# Reading a nanobody interface, mutation by mutation

The target is a bacterial ABM domain-containing protein: MQAHTEALEITTFRLQDCTWRTFLRANAEVDAWLRRQPGFRWRRIARRRDGTVVDMLLWDSVAHGTAAARRLMRELRGAAIHALIDPNTVSWDIAPVQHVSGEARDGREADAETETDSLAA

The starting binder is a 119-residue nanobody: QWQLVESGGGLVQAGGSLRLSCTASGFTVSENVVGWYRQTAGNEREWVAFISSGGVLYYADSVKGRFTISRDNAKNTVYLQMNSLKPEDTAVYYCATSRLSSAIYTRYWGQGTPVTVSS

Numbering runs sequentially along each chain, without an antibody numbering scheme. Every structure and outcome here comes from computation, and none from an assay.

The site centres on the target's Gly78 to Pro87, a short helix with flanking loops. The binder's CDR2 loop covers target Ala80 and reaches a neighbouring helix at Arg25, while its CDR3 gathers around target His82. Each mutant is made from the working design, the best so far, which begins as the starting binder.

## E31T and S101I

Q: Would E31T with S101I loosen the binder's hold?

A: Yes, the predicted hold is weaker. Binder Glu31 in CDR1 only grazes target Arg77 and Gly78, and Ser101 in CDR3 brushes target Met73. The mutant cannot be placed reliably, and such light contacts do not explain the loss. Neither mutation is kept.

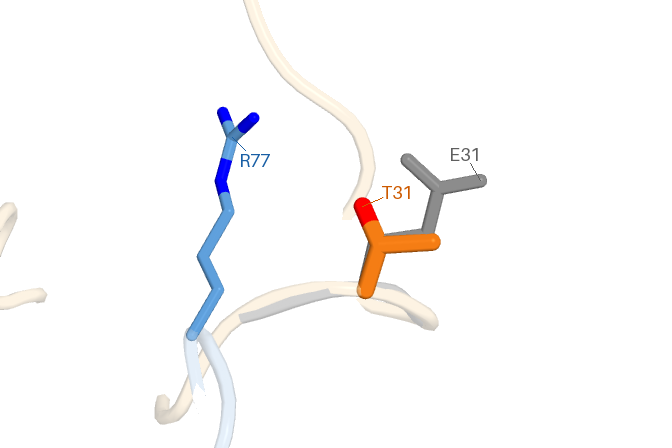
E31T beside target Arg77, with the old side chain gray, the new one orange and the target's residues blue. Here and below, any dashes link polar atoms that lie close in one sampled model; some don't hold up in repeat predictions, and the text doesn't count them.

## N32Y

Q: Following N32Y, how does the binder compare with the working design?

A: It is predicted to bind better. In CDR1, Asn32 hardly reaches target Arg77 and Gly78, whereas tyrosine rests against Arg77, plausibly because a broad ring suits arginine's long side chain. Binder Glu31 also gains a backbone hydrogen bond with target Gly78, and binder Val33 meets target His82. N32Y is carried forward.

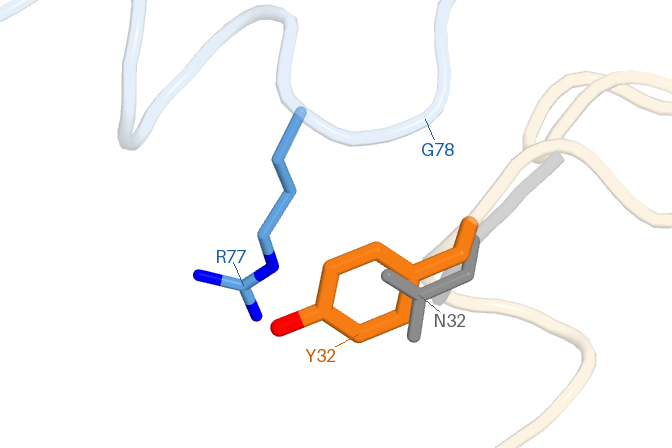
N32Y with target Arg77 and Gly78.

## F50R and R107N

Q: Before F50R and R107N go on the order sheet, do they hurt binding?

A: Yes, predicted binding suffers badly, and no dependable pose emerges. Binder Phe50 lies on target Ala83, while binder Arg107 hydrogen-bonds to target Gln16 and the backbone of His82 and Ile85. Burying a charge at 50 or shortening the reach at 107 could each be responsible. Both are dropped.

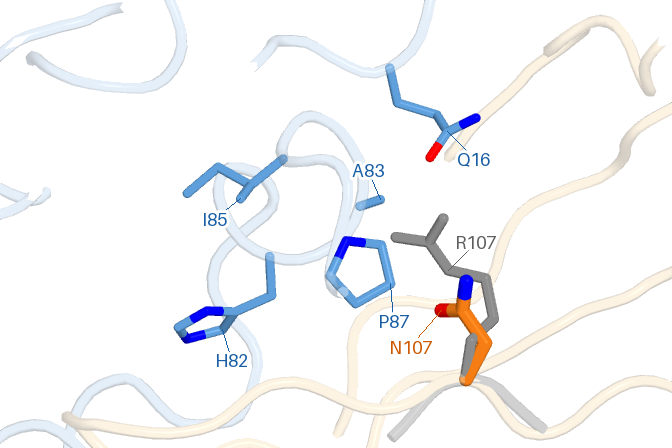
R107N, laid onto the earlier design's pose, with target Gln16, His82, Ala83, Ile85 and Pro87.

## Y32S

Q: Is Y32S affinity-enhancing, affinity-reducing or neutral?

A: Affinity-reducing, by prediction. Serine gives up the ring's contact with target Arg77 and merely skims Gly78, and binder Glu31 loses its backbone bond to that glycine. This supports the idea that the ring matters, and Tyr32 stays.

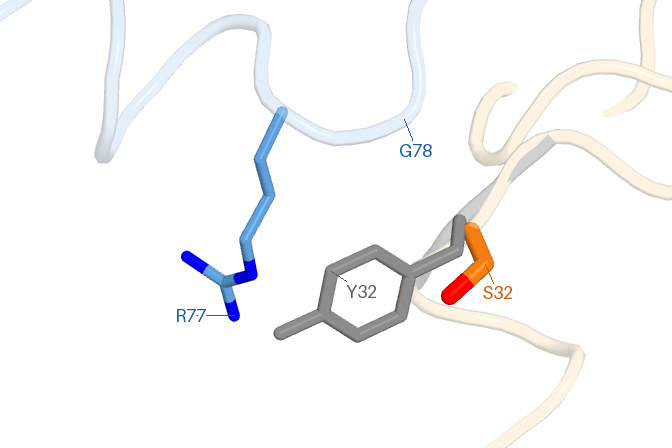
Y32S near target Arg77 and Gly78.

## Y58A

Q: Would you expect Y58A to destabilise the complex?

A: Yes, the modelled complex is greatly destabilised. Tyr58 in CDR2 spans two target helices, touching Thr22, Arg25 and Ala26 on one and Ala80 on the other. Alanine is presumably too short to bridge them, though the mutant's placement is uncertain. Tyr58 stays.

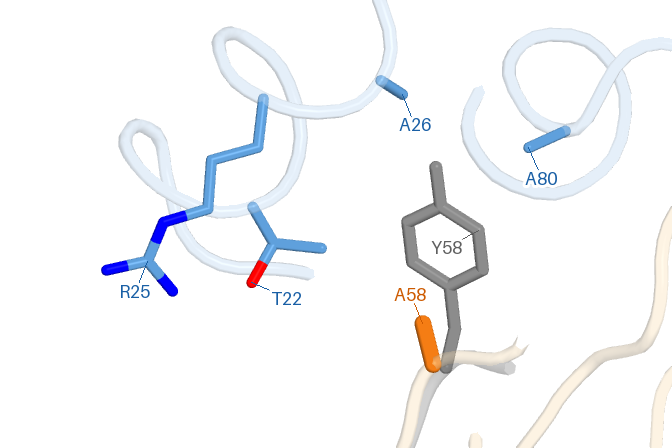
Y58A with target Thr22, Arg25, Ala26 and Ala80.

## Y32D

Q: What consequence does Y32D have for binding?

A: Computed binding becomes much weaker, with no trustworthy pose. An acid near target Arg77 looks attractive on paper, but aspartate is short and costly to strip of water, and apparently cannot replace the ring's packing. The mutation is discarded.

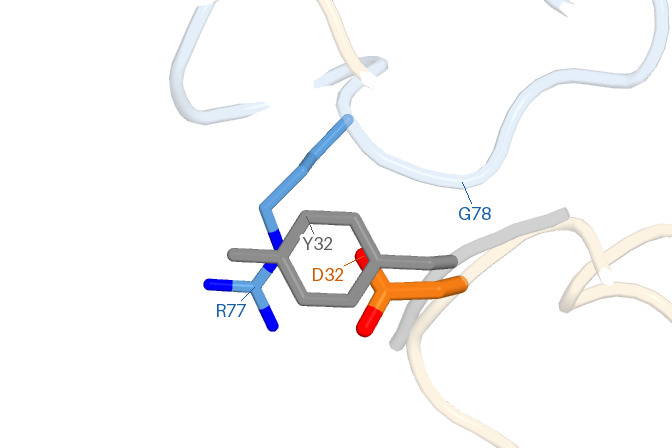
Y32D beside target Arg77 and Gly78.

## S52D

Q: Is S52D likely to compromise the binder's grip?

A: Yes, the predicted grip is far weaker. Ser52 in CDR2 sits against target Ala80, whose methyl group offers nothing to a charge. That mismatch is a plausible cause, although the mutant has no reliable pose to confirm it. Ser52 is retained.

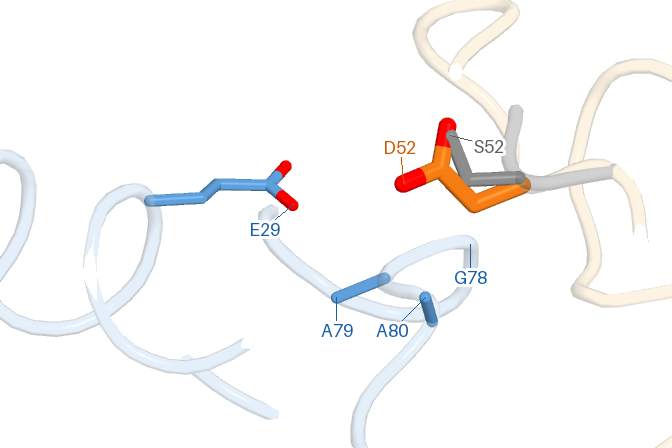
S52D, laid onto the earlier design's pose, with target Glu29, Gly78, Ala79 and Ala80.

## L57T

Q: How does the L57T mutant compare with the working design?

A: It is predicted to bind comparably. Leu57 in CDR2 hydrogen-bonds to target Arg25 through its own backbone, while threonine makes no consistent target contact. The position seems to contribute little, and the working design keeps leucine.

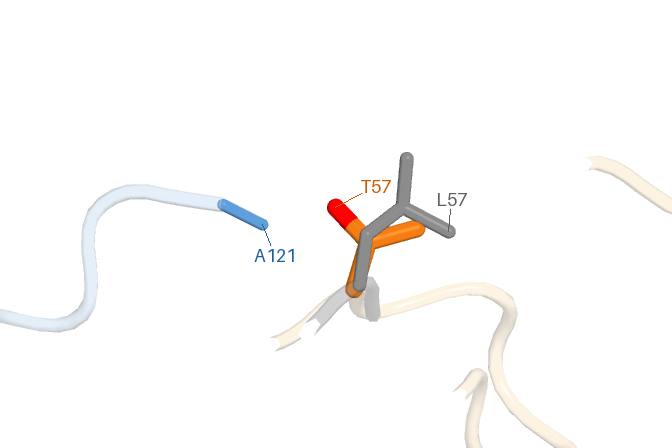
L57T with target Ala121.

## A103F

Q: If I order A103F, should I expect binding to suffer?

A: No, it is predicted to help. Ala103 in CDR3 just brushes target Met73, but phenylalanine settles against Ala69, Met73 and Trp92. Covering this hydrophobic patch probably outweighs the loss of the backbone bond between binder Glu31 and target Gly78. A103F joins N32Y in the working design.

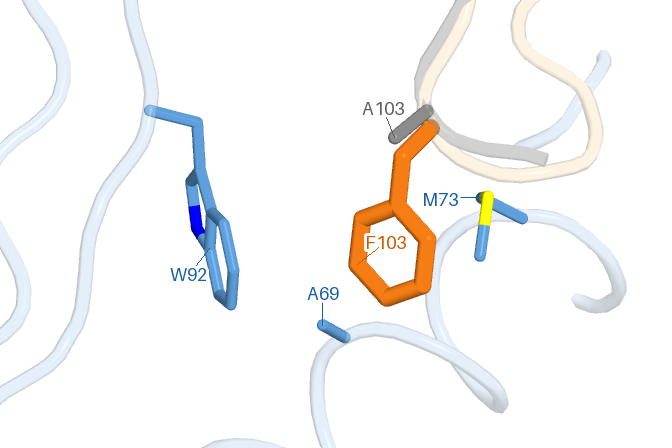
A103F with target Ala69, Met73 and Trp92.

## Y32E and L100K

Q: Does the pair Y32E and L100K enhance affinity, reduce it or leave it alone?

A: It sharply reduces predicted affinity and leaves the pose unresolved. Binder Tyr32 leans on target Arg77, and Leu100 in CDR3 on target Met73 and His82. Both mutations swap a packing side chain for a charged one, so either could be to blame. Neither is kept.

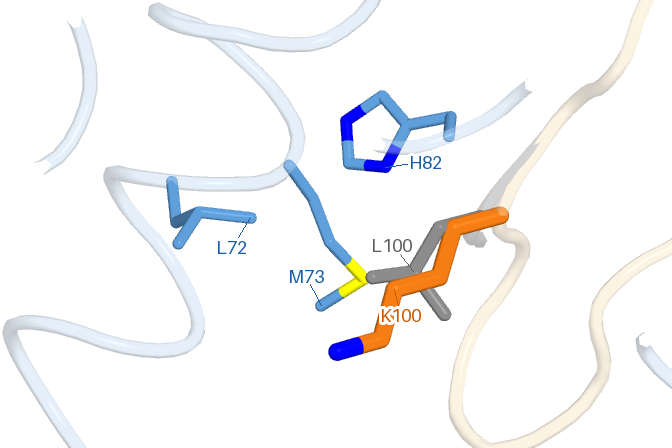
L100K with target Leu72, Met73 and His82.

## E31P

Q: Would E31P make the complex less stable?

A: Yes, it is predicted to be far less stable. Binder Glu31 now forms a salt bridge with target Arg77. Proline still touches that arginine and makes a backbone hydrogen bond with target Gly78, but carries no charge. The missing bridge may explain the drop, along with binder Lys64 moving near the like-charged target Arg25. Glu31 stays.

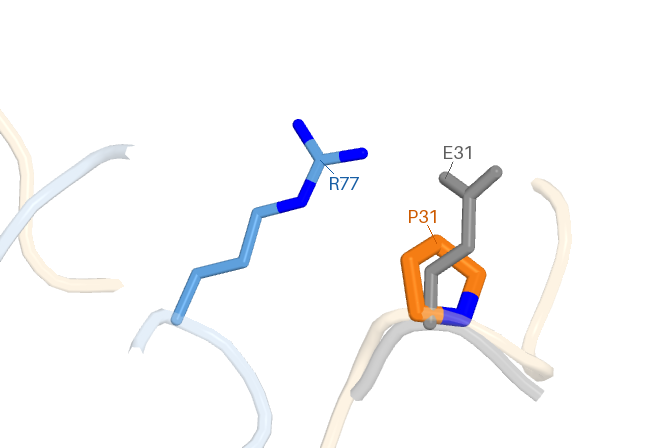
E31P beside target Arg77.

## Y58T

Q: What does Y58T do to binding?

A: Predicted binding weakens greatly. Binder Tyr58 covers target Arg25, Ala26 and Ala80, whereas threonine finds no lasting contact. Hydrogen bonds from binder Leu57 to target Arg25 and from binder Arg107 to the target's Ala83 backbone also go. Like alanine, threonine seems too small, and it is rejected.

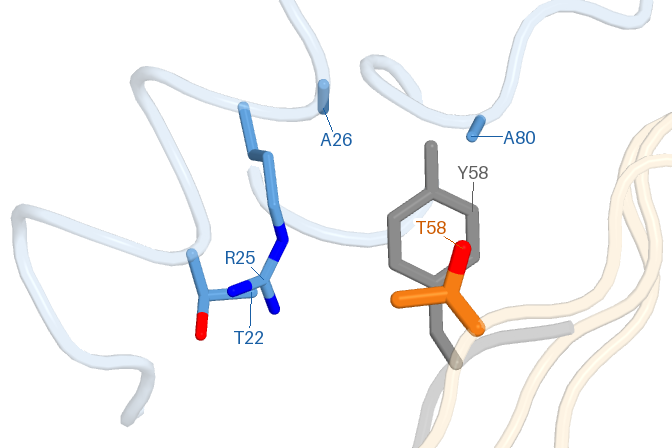
Y58T with target Thr22, Arg25, Ala26 and Ala80.

## S52Y

Q: Would S52Y weaken the hold on the target?

A: Yes, the modelled hold is much weaker, and the binder's placement becomes unclear. Binder Ser52 fits closely against target Ala80, probably leaving too little room for a ring. The working design is unchanged.

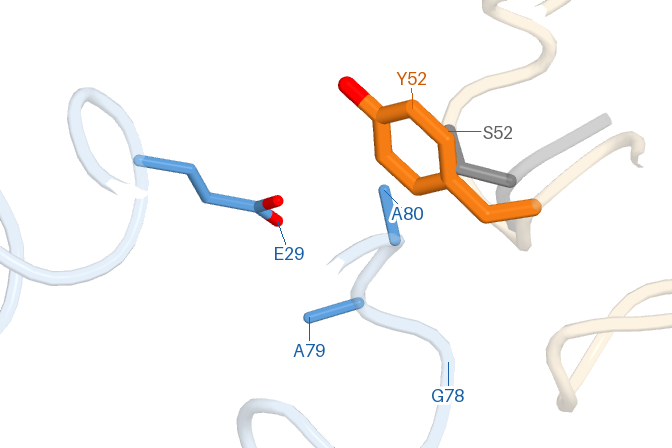
S52Y with target Glu29, Gly78, Ala79 and Ala80.

## S102D and Y105G

Q: After S102D and Y105G, how does binding compare with the working design?

A: It is predicted to be far worse. Binder position 102 only grazes target Met73 as either residue. Tyr105 in CDR3 hydrogen-bonds to target His82 and lies across His82, Ile85, Pro87 and Val90, while glycine scarcely reaches Pro87. The lost ring is the likelier cause, but the pair does not isolate it. Both are dropped.

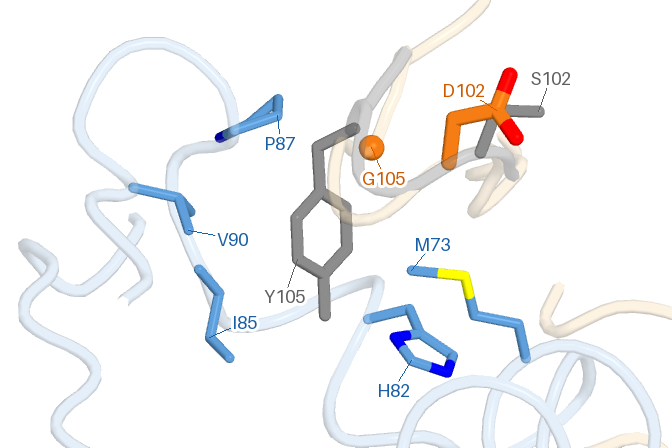
Y105G and S102D with target Met73, His82, Ile85, Pro87 and Val90.

## S52T and Y105L

Q: Before I order S52T with Y105L, does the pair hurt binding?

A: No, predicted binding improves. Binder Thr52 keeps the contact with target Ala80 and brings an extra methyl group. Binder Leu105 retains target His82, Ile85 and Pro87, giving up Val90 and the hydrogen bond to His82. Elsewhere, binder Arg107 gains packing against target Ala83, and binder Val33 loses target Ala80 and His82. A better nonpolar fit is plausible, but neither mutation can be credited alone. Both are carried forward.

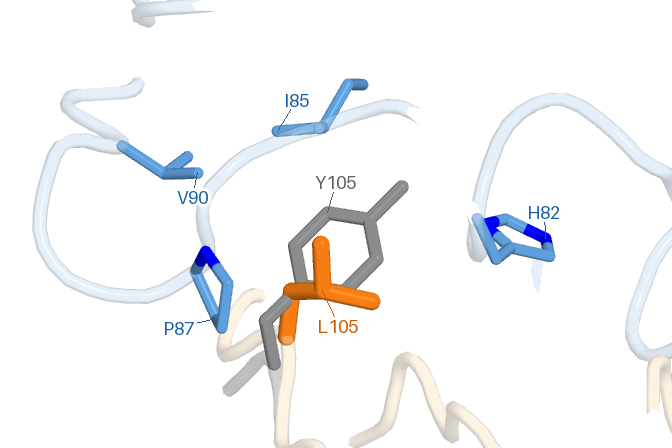
Y105L with target His82, Ile85, Pro87 and Val90.

## L105E

Q: Should L105E be classed as enhancing, reducing or neutral for affinity?

A: Strongly reducing, in the prediction. Glutamate hydrogen-bonds to target His82 and still meets Pro87, but loses Ile85. Other CDR3 contacts slip too, including binder Phe103 on target Met73. A new hydrogen bond apparently cannot pay for a charge on this largely nonpolar surface. Leu105 stays.

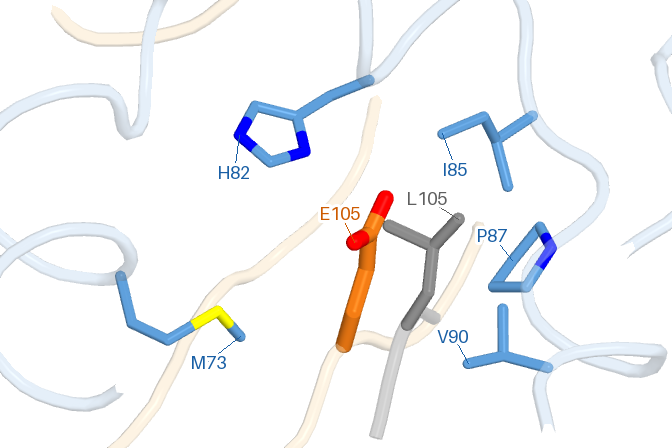
L105E with target Met73, His82, Ile85, Pro87 and Val90.

## T52W

Q: Would you expect T52W to unsettle the complex?

A: Yes, computed stability falls steeply. Tryptophan keeps threonine's contact with target Ala80 and adds Glu29 and Ala79, but binder Ser53 stops packing against target Gly78. The bulk may be wedging CDR2 out of place despite the added contacts. Thr52 stays.

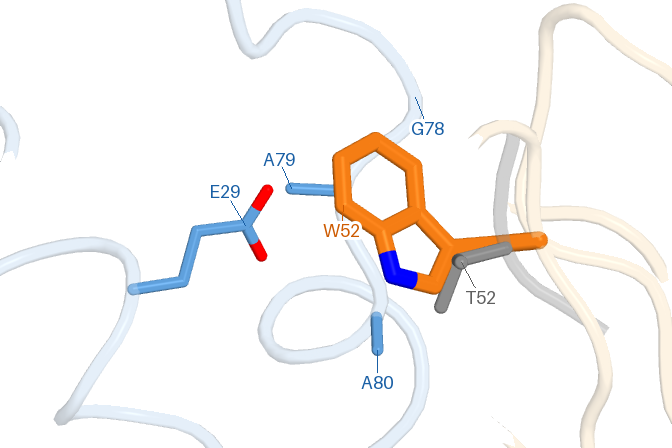
T52W with target Glu29, Gly78, Ala79 and Ala80.

## F103I

Q: What is the effect of F103I on binding?

A: Binding is predicted to weaken. Isoleucine still touches target Trp92 but loses Ala69 and Met73, suggesting that this patch needs reach as well as hydrophobicity. Phe103 stays.

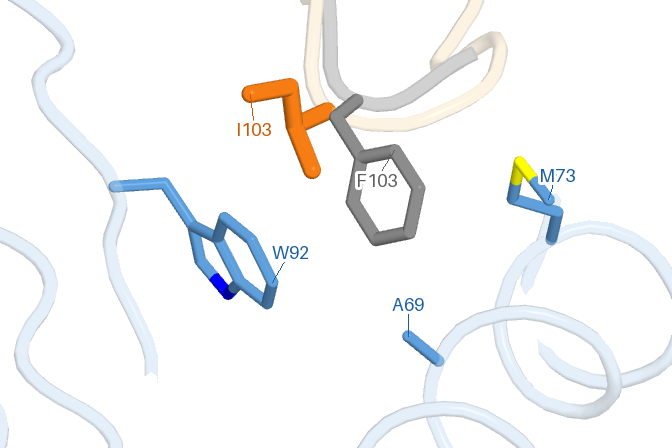
F103I with target Ala69, Met73 and Trp92.

## N32Y, S52T, A103F and Y105L together

The best design carries these four mutations and is predicted to bind far better than the start, with a confidently modelled interface.

Its sequence is: QWQLVESGGGLVQAGGSLRLSCTASGFTVSEYVVGWYRQTAGNEREWVAFITSGGVLYYADSVKGRFTISRDNAKNTVYLQMNSLKPEDTAVYYCATSRLSSFILTRYWGQGTPVTVSS

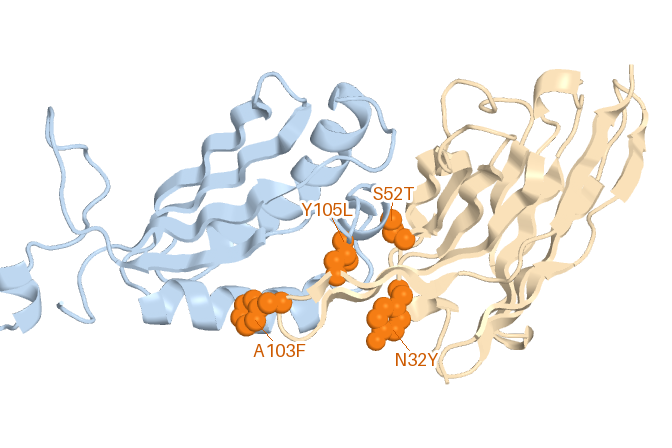
The whole final complex, with the target pale blue, the binder pale orange and side chains that differ from the start as orange spheres.

## What this target wants from a binder

The predictions favor aromatic rings at three binder positions: Tyr32 against target Arg77, Tyr58 between target Arg25 and Ala80, and Phe103 on target Ala69, Met73 and Trp92. Every smaller residue tried at these positions fares worse.

They also favor an acid at binder position 31 to pair with target Arg77, a small uncharged residue at 52 against target Ala80, and a nonpolar side chain such as leucine at 105, over target His82, Ile85 and Pro87. Binder Phe50, Leu100 and the hydrogen-bonding Arg107 look worth preserving, though each is changed only alongside another mutation.

The predictions argue against proline at binder position 31, acids at 32, 52 or 105, and bulky rings at 52. An extra contact or hydrogen bond seems to help only when the side chain also suits the space and polarity around it.